# Side-chain swaps in a nanobody against an Ig-like domain-containing protein

Target, an Ig-like domain-containing protein: MAKTAKQRKRSMAGFVGANGGTPLAPENSAAPEVTGTAQVGEELTASAGTWTGRPAPSLSYQWNRDGEPISGATANTYEPIEDDVGSPLTVTVTAANWSGTAAETSDPTANVAAAA

Starting nanobody (VHH), numbered sequentially like the target: EVQLVESGGGLVQPGGSLRLSCAASGRIFNIPLMGWYRQAPGKGRELVAGIVASNGETGYADSVKGRFTISRDNAKNTLYLQMNSLRPEDTAVYYCAFTARVFTGGILGLRTYWGQGTLVTVSS

The two are predicted to dock like this:
């Protein structure tokens, strides 16, 4: 059975020292969510979802237009632009600590509406 | 495509030091996690040390804490492992690994790239 870096949790458990906590690769237990109005000029906000991991993972964001990464859209907020009109948006959250990394993508928004 | 090339392995006496390098070439992408793994004869590959790109957080397997230091040089796209106070049980092939974000088939995911490995032998 092949294992990836994120699935080596069992192997890492064999190295637990006297300091306590076993390092745990990040795992998602609740998906990221997008809130706000999917409309040009309106600000969308990503919730990161719920992540386990030890140490607590560092989180990063990538907004996507119809599944494709939007260059430079890496904040936890995003203001849709005209190029987004007619497309659904998602956000992908990547969690990383020194022992592993994982990613999860939100459900899509409604198709972005034009500016009011 | 990212390619990783390790160097710096060799034969060293117990108590000695070595510095491993991992040079990355090709298009350098968003790489949230970089690390060193090792595989001793007859054993599975194990994580030795990792460094998180976003904040520089490092971590180490208990067996190497205080003796090994992971570091990177962003200008040269190079990952290092300084190994001090080496012991015979550190004998292994050492691999660097970069886990990058990749977009394939409409899905933004993660892919781990591996080097070919460099042999470290600690023997009297």

All structures and binding changes here come from a computer model's assessment of predicted interfaces, not from measurements.

## G59H + R101K + T112H

The first variant, G59H + R101K + T112H, is predicted to diminish binding sharply relative to the starting design. Before the swaps, the nanobody's Gly59 in CDR2 grazes target Trp98, its Arg101 in CDR3 hydrogen-bonds to target Thr94, and its Thr112, also in CDR3, has no steady contact. Afterward, the model cannot place the nanobody with confidence. Histidine adds a ring where there was no side chain, and lysine offers fewer hydrogen-bonding options than arginine, but their effects cannot be separated here.

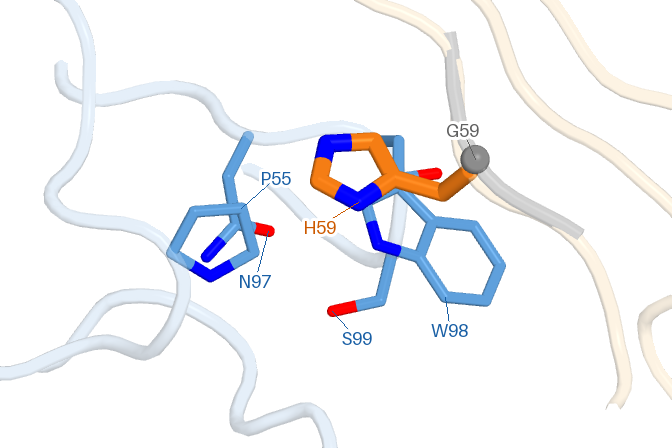
G59H, laid onto the earlier design's pose near target Pro55, Asn97, Trp98 and Ser99, with the old residue in gray, the new one in orange and the target's residues in blue. These views use one predicted model apiece and draw its polar contacts as dashes; some don't hold up in repeat predictions, and the text doesn't count them.

## G59I

With G59I alone, computed binding falls steeply. The light contact between the nanobody's Gly59 and target Trp98 gives way to an uncertain pose. Isoleucine can pack well against tryptophan, but only if there is room. A likely reading is that the target's loop lies too close to this part of CDR2 to admit a bulky side chain. The starting design remains the current lead.

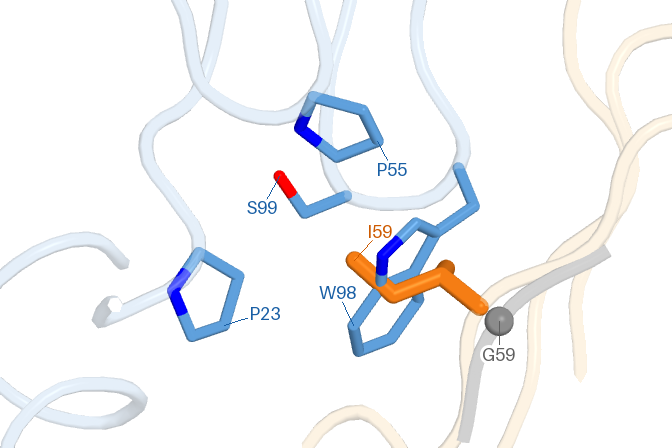
G59I, laid onto the earlier design's pose beside target Pro23, Pro55, Trp98 and Ser99.

## R101T + F103L + I107R

The three CDR3 swaps R101T + F103L + I107R are predicted to boost binding. At nanobody position 101, threonine gives up arginine's hydrogen bond to target Thr94 and makes no steady contact. Leu103 only brushes the target's Gly67, Glu68 and Pro69 loop, where phenylalanine had packed. The new Arg107 lightly touches target Gly67 and Thr105, whereas isoleucine had no lasting contact.

These contacts do not explain the gain, and no single swap can claim it. They do suggest that the Arg101 hydrogen bond is dispensable. All three swaps enter the current lead.

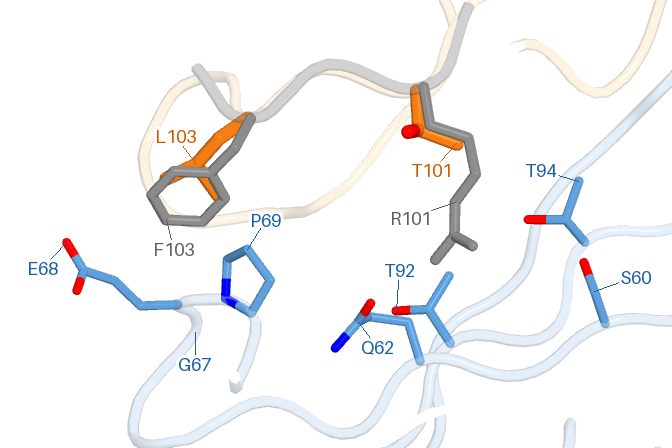
R101T and F103L, with target Gln62, Gly67, Glu68, Pro69, Thr92 and Thr94.

## L108T

L108T ranks lower than the current lead. Leu108, in the nanobody's CDR3, rests against Gln62 and Thr92 on the target's strands, while threonine makes only glancing contact with target Asn64, Gly67 and Thr92. Even polar residues such as glutamine and threonine have carbon surfaces that a leucine can cover, and the shorter replacement probably covers them less well. Leucine stays.

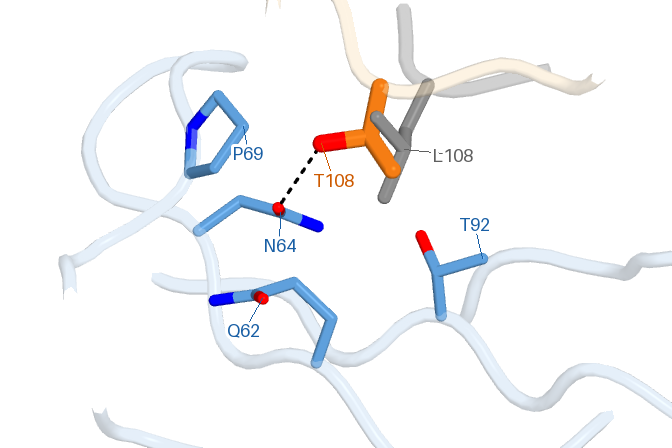
L108T among target Gln62, Asn64, Pro69 and Thr92.

## G59K

G59K is expected to hurt binding badly. The nanobody's Gly59 again starts out just touching target Trp98, and with lysine there no reliable pose emerges. Lysine is flexible and charged, while isoleucine is branched and nonpolar. Their shared outcome points to a lack of space, or perhaps to a backbone shape that favors glycine.

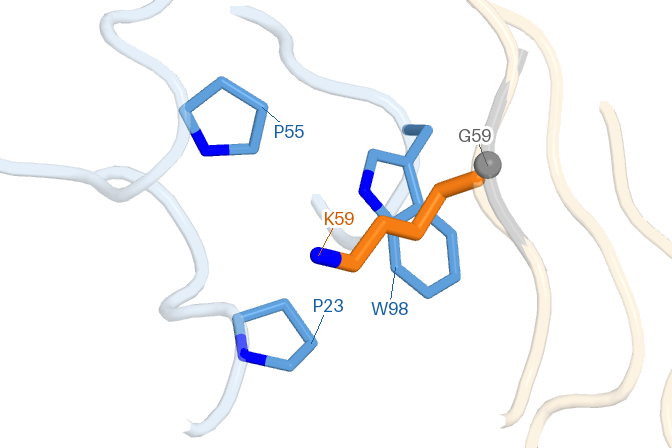
G59K, laid onto the earlier design's pose near target Pro23, Pro55 and Trp98.

## G50D + S54G + R107Q

Computed binding drops a long way with G50D + S54G + R107Q. In the current lead's CDR2, Gly50 skims target Trp98 and Ser54 hydrogen-bonds to target Ser58, while Arg107 in CDR3 lightly meets target Gly67 and Thr105. The variant has no trustworthy pose. Aspartate may force a charge against the tryptophan, and glycine removes the serine's hydroxyl, but any of the three swaps could contribute. None is kept.

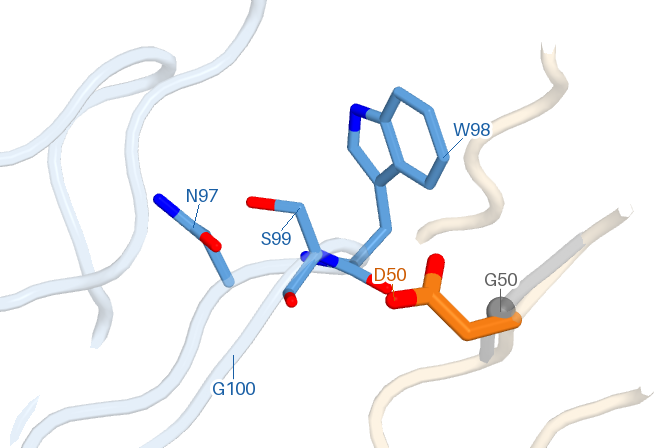
G50D, laid onto the earlier design's pose beside target Asn97, Trp98, Ser99 and Gly100.

## P32V

P32V, in CDR1, is predicted to boost binding. Both proline and valine pack against target Thr94, so the partner is unchanged. Valine's branched side chain may fit that strand surface better, and removing proline's ring frees the loop's backbone. Over in CDR2, the hydrogen bond to target Ser58 passes from the nanobody's Ser54 to its Asn55, which suggests a small readjustment beyond the swap itself. This variant becomes the current lead.

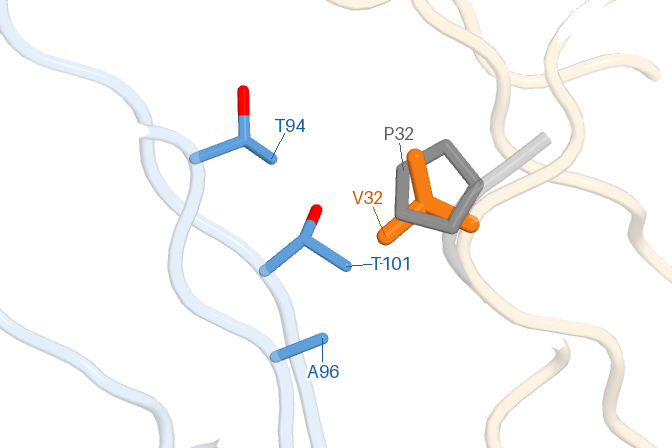
P32V, with target Thr94, Ala96 and Thr101.

## L33I + N55D + L108D

The variant L33I + N55D + L108D ranks far lower. Each swap alters a nanobody residue that engages the target: Leu33 in CDR1 lies against target Trp98 and Gly100, Asn55 hydrogen-bonds to target Ser58, and Leu108 covers target Gln62 and Thr92. With all three changed, the model finds no convincing placement.

Isoleucine branches closer to the backbone than leucine, and the two aspartates put negative charges where neutral groups met the target. Burying a charge is costly without a suitable partner, though the loss cannot be pinned on one swap.

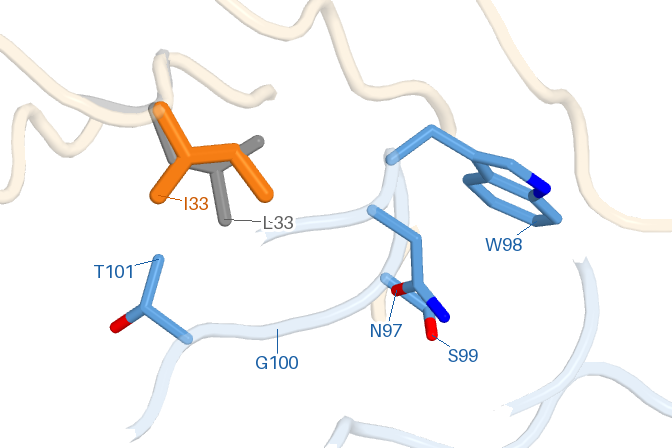
L33I, laid onto the earlier design's pose along target Asn97, Trp98, Ser99, Gly100 and Thr101.

## L110V

Computed binding goes down sharply with L110V. The nanobody's Leu110, in CDR3, lies along a target strand at Thr101, Ala102 and Ala103. Valine only grazes the first and last of these. It is still nonpolar, but one carbon smaller and branched nearer the backbone, so it probably cannot reach across these small target side chains. The current lead keeps leucine.

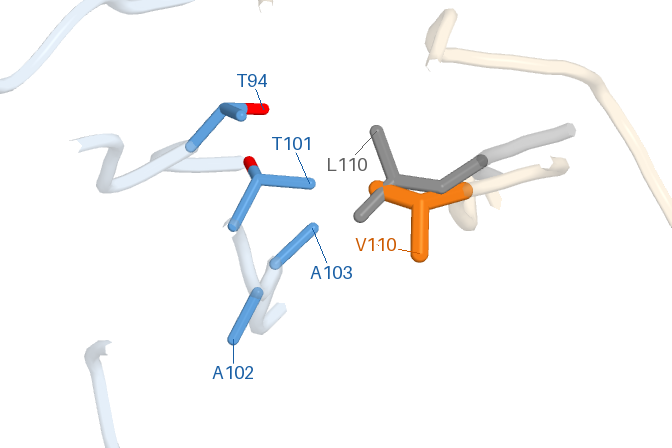
L110V facing target Thr94, Thr101, Ala102 and Ala103.

## L108T with Val32 in place

L108T, now made on the current lead carrying Val32, is predicted to diminish binding. This time the nanobody's Thr108 packs on target Thr92 and forms a hydrogen bond to target Asn64, but it loses leucine's packing on target Gln62. The new bond apparently does not repay that loss. A hydrogen bond at an interface often just replaces one to water, so gaining it need not help.

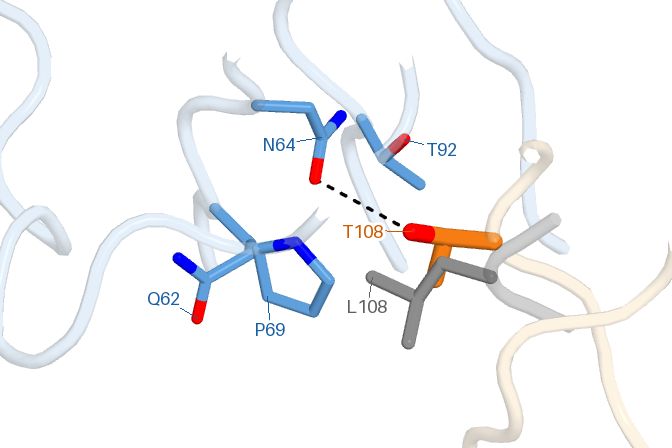
L108T in the Val32 design, with target Gln62, Asn64, Pro69 and Thr92.

## F29S + L103F + T104S

Computed binding goes up with F29S + L103F + T104S. Nanobody positions 29 in CDR1 and 104 in CDR3 have no steady target contact before or after. The visible change is at position 103, where leucine was packing only on target Pro69 and the restored phenylalanine spans Gly67, Glu68 and Pro69.

A flat aromatic ring suits the exposed backbone of a glycine and the ring of a proline, so it is a plausible source of the gain. The serines could also matter through loop shape, and leucine at 103 was itself part of an earlier gain, so the credit stays with the group. All three swaps join the current lead.

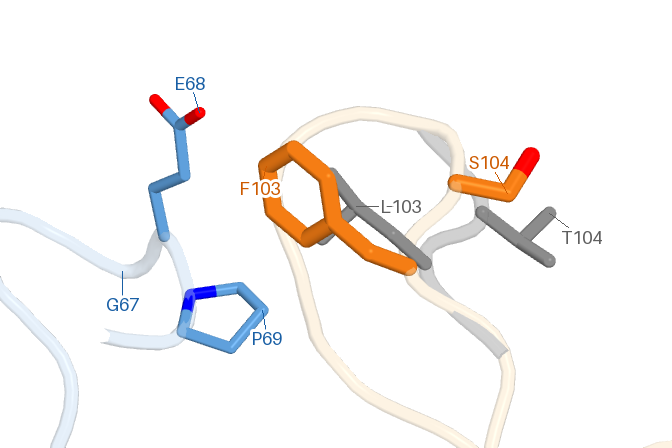
L103F and T104S near target Gly67, Glu68 and Pro69.

## I28L + M34L + F103Y

I28L + M34L + F103Y leaves predicted binding essentially unchanged. The two CDR1 positions make no steady contact with the target in either form. The nanobody's Tyr103 covers target Gly67, Glu68 and Pro69 just as phenylalanine does, so the ring seems to do the work, with no evident benefit from the added hydroxyl. The current lead stays as it is.

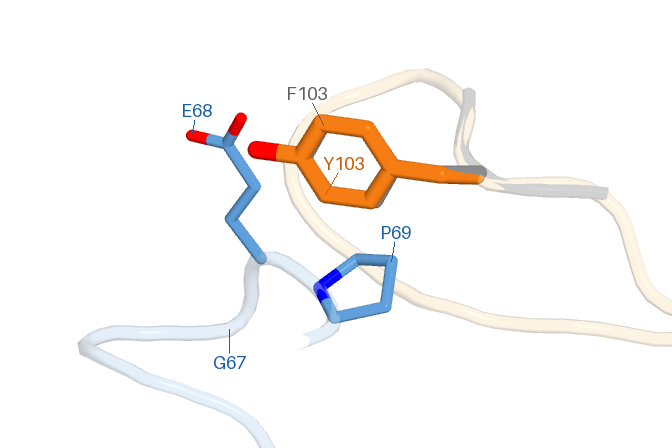
F103Y against target Gly67, Glu68 and Pro69.

## L110I

L110I is expected to hurt binding. The nanobody's Ile110 still packs on target Thr101, Ala102 and Ala103, so the contacts alone do not account for the drop. Isoleucine matches leucine in size but shares valine's early branch, which may fit the strand less comfortably. Its extra carbon could be why it fares less badly than valine. Leucine is retained.

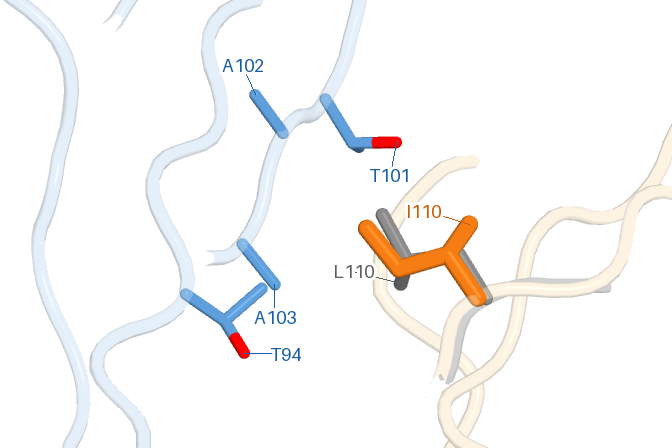
L110I beside target Thr94, Thr101, Ala102 and Ala103.

## G59D + R107V + L110F

Predicted binding falls heavily for G59D + R107V + L110F. The current lead's Gly59 and Arg107 lightly touch target Trp98 and Gly67, respectively, and its Leu110 packs along target Thr101 to Ala103. The variant's pose is too uncertain to read contacts from. Given the earlier single swaps at position 59, losing glycine could be enough to explain this, so it says little about valine at 107 or phenylalanine at 110.

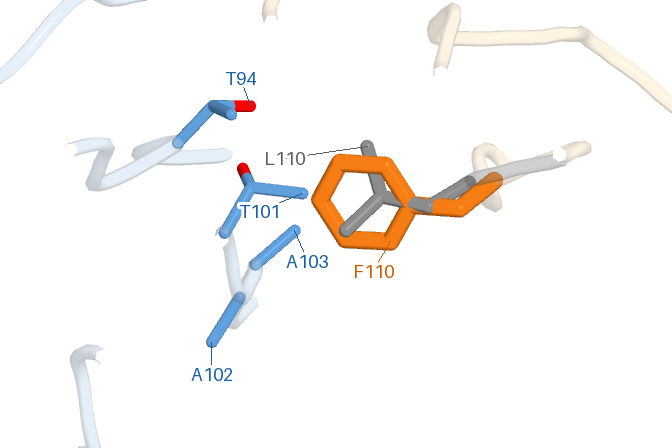
L110F, laid onto the earlier design's pose near target Thr94, Thr101, Ala102 and Ala103.

## G106P

With G106P, the nanobody ranks lower. Glycine and proline at this CDR3 position both just brush target Gly67, so the contacts offer no explanation. Proline restricts the backbone far more than glycine and may disfavor the loop shape that presents the nanobody's Phe103 and Leu108. Glycine stays.

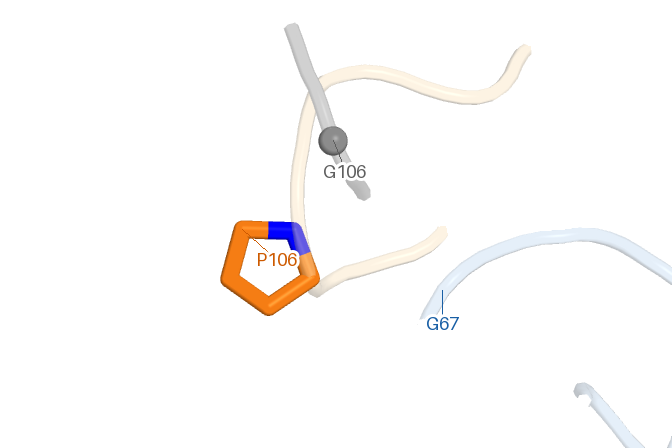
G106P near target Gly67, with the old nanobody laid onto the new pose.

## G50Y + F103M + L108V

A large loss of binding is predicted for G50Y + F103M + L108V. Beforehand, the nanobody's Gly50 skims target Trp98, Phe103 covers target Gly67 to Pro69, and Leu108 rests on target Gln62 and Thr92. Afterward, the model settles on no dependable pose. Tyrosine may crowd the tryptophan, methionine lacks a flat ring, and valine has less reach. Both variants that replace Gly50 fare very poorly, but each carries other swaps, so the case for that glycine is only suggestive.

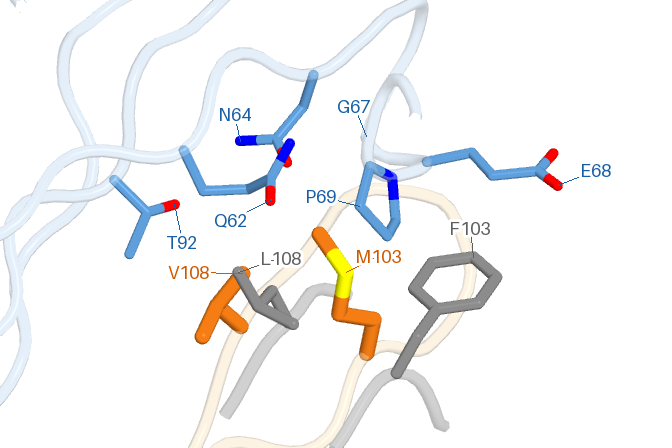
F103M and L108V, laid onto the earlier design's pose with target Gln62, Asn64, Gly67, Glu68, Pro69 and Thr92.

## T101L + L108H + L110Y

The CDR3 variant T101L + L108H + L110Y ranks far below the current lead. At nanobody position 101, a faint contact with target Thr94 spreads to equally faint ones with Thr92 and Ala103. His108 leaves target Gln62, packs on Thr92, Ala103, Glu104 and Thr105, and hydrogen-bonds to Thr105 and the Ala103 backbone. Tyr110 keeps leucine's packing partners and also bonds to the backbone of target Ala103.

The pose shifts as well. The nanobody's Thr99 loses its packing on target Thr101, and its Phe103 trades target Glu68 for Thr92. The larger side chains may gain their contacts by displacing the nanobody from a better overall fit. None of the swaps is kept.

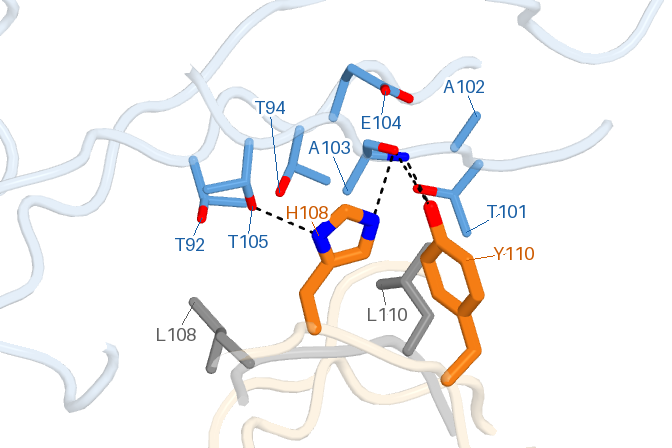
L108H and L110Y, with target Thr92, Thr94 and Thr101 through Thr105.

## The final design

The best design overall carries F29S + P32V + R101T + T104S + I107R, with position 103 back at its original phenylalanine. It ranks far higher than the start, and its interface is predicted with confidence.

Final sequence: EVQLVESGGGLVQPGGSLRLSCAASGRISNIVLMGWYRQAPGKGRELVAGIVASNGETGYADSVKGRFTISRDNAKNTLYLQMNSLRPEDTAVYYCAFTATVFSGGRLGLRTYWGQGTLVTVSS

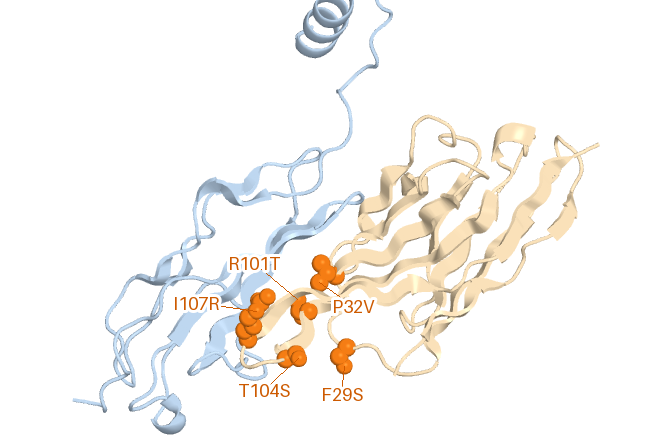
The whole final complex, with the target in pale blue, the nanobody in pale orange and the side chains that differ from the start as orange spheres.

## What this target wants from a binder

The predictions favor closely fitted, mostly nonpolar side chains across the target's strands and neighboring loops. In CDR3, they favor leucine at 108 against target Gln62 and Thr92, and leucine at 110 along target Thr101 to Ala103. An aromatic ring at 103, phenylalanine or apparently tyrosine, suits the target's Gly67 to Pro69 loop. In CDR1, valine is preferred to proline at 32, over target Thr94.

The rest of the modelled interface is less directly tested. The nanobody's Leu33 and framework Leu47 pack around target Trp98, its Val52 meets target Ala96 and Asn97, its Thr99 rests on target Thr101, and its Asn55 hydrogen-bonds to target Ser58.

The predictions also favor keeping glycine at nanobody position 59, and more tentatively at 50, both beside target Trp98. They weigh against proline at 106, against shorter or early-branching replacements for Leu108 and Leu110, and against giving up snug packing to gain hydrogen bonds.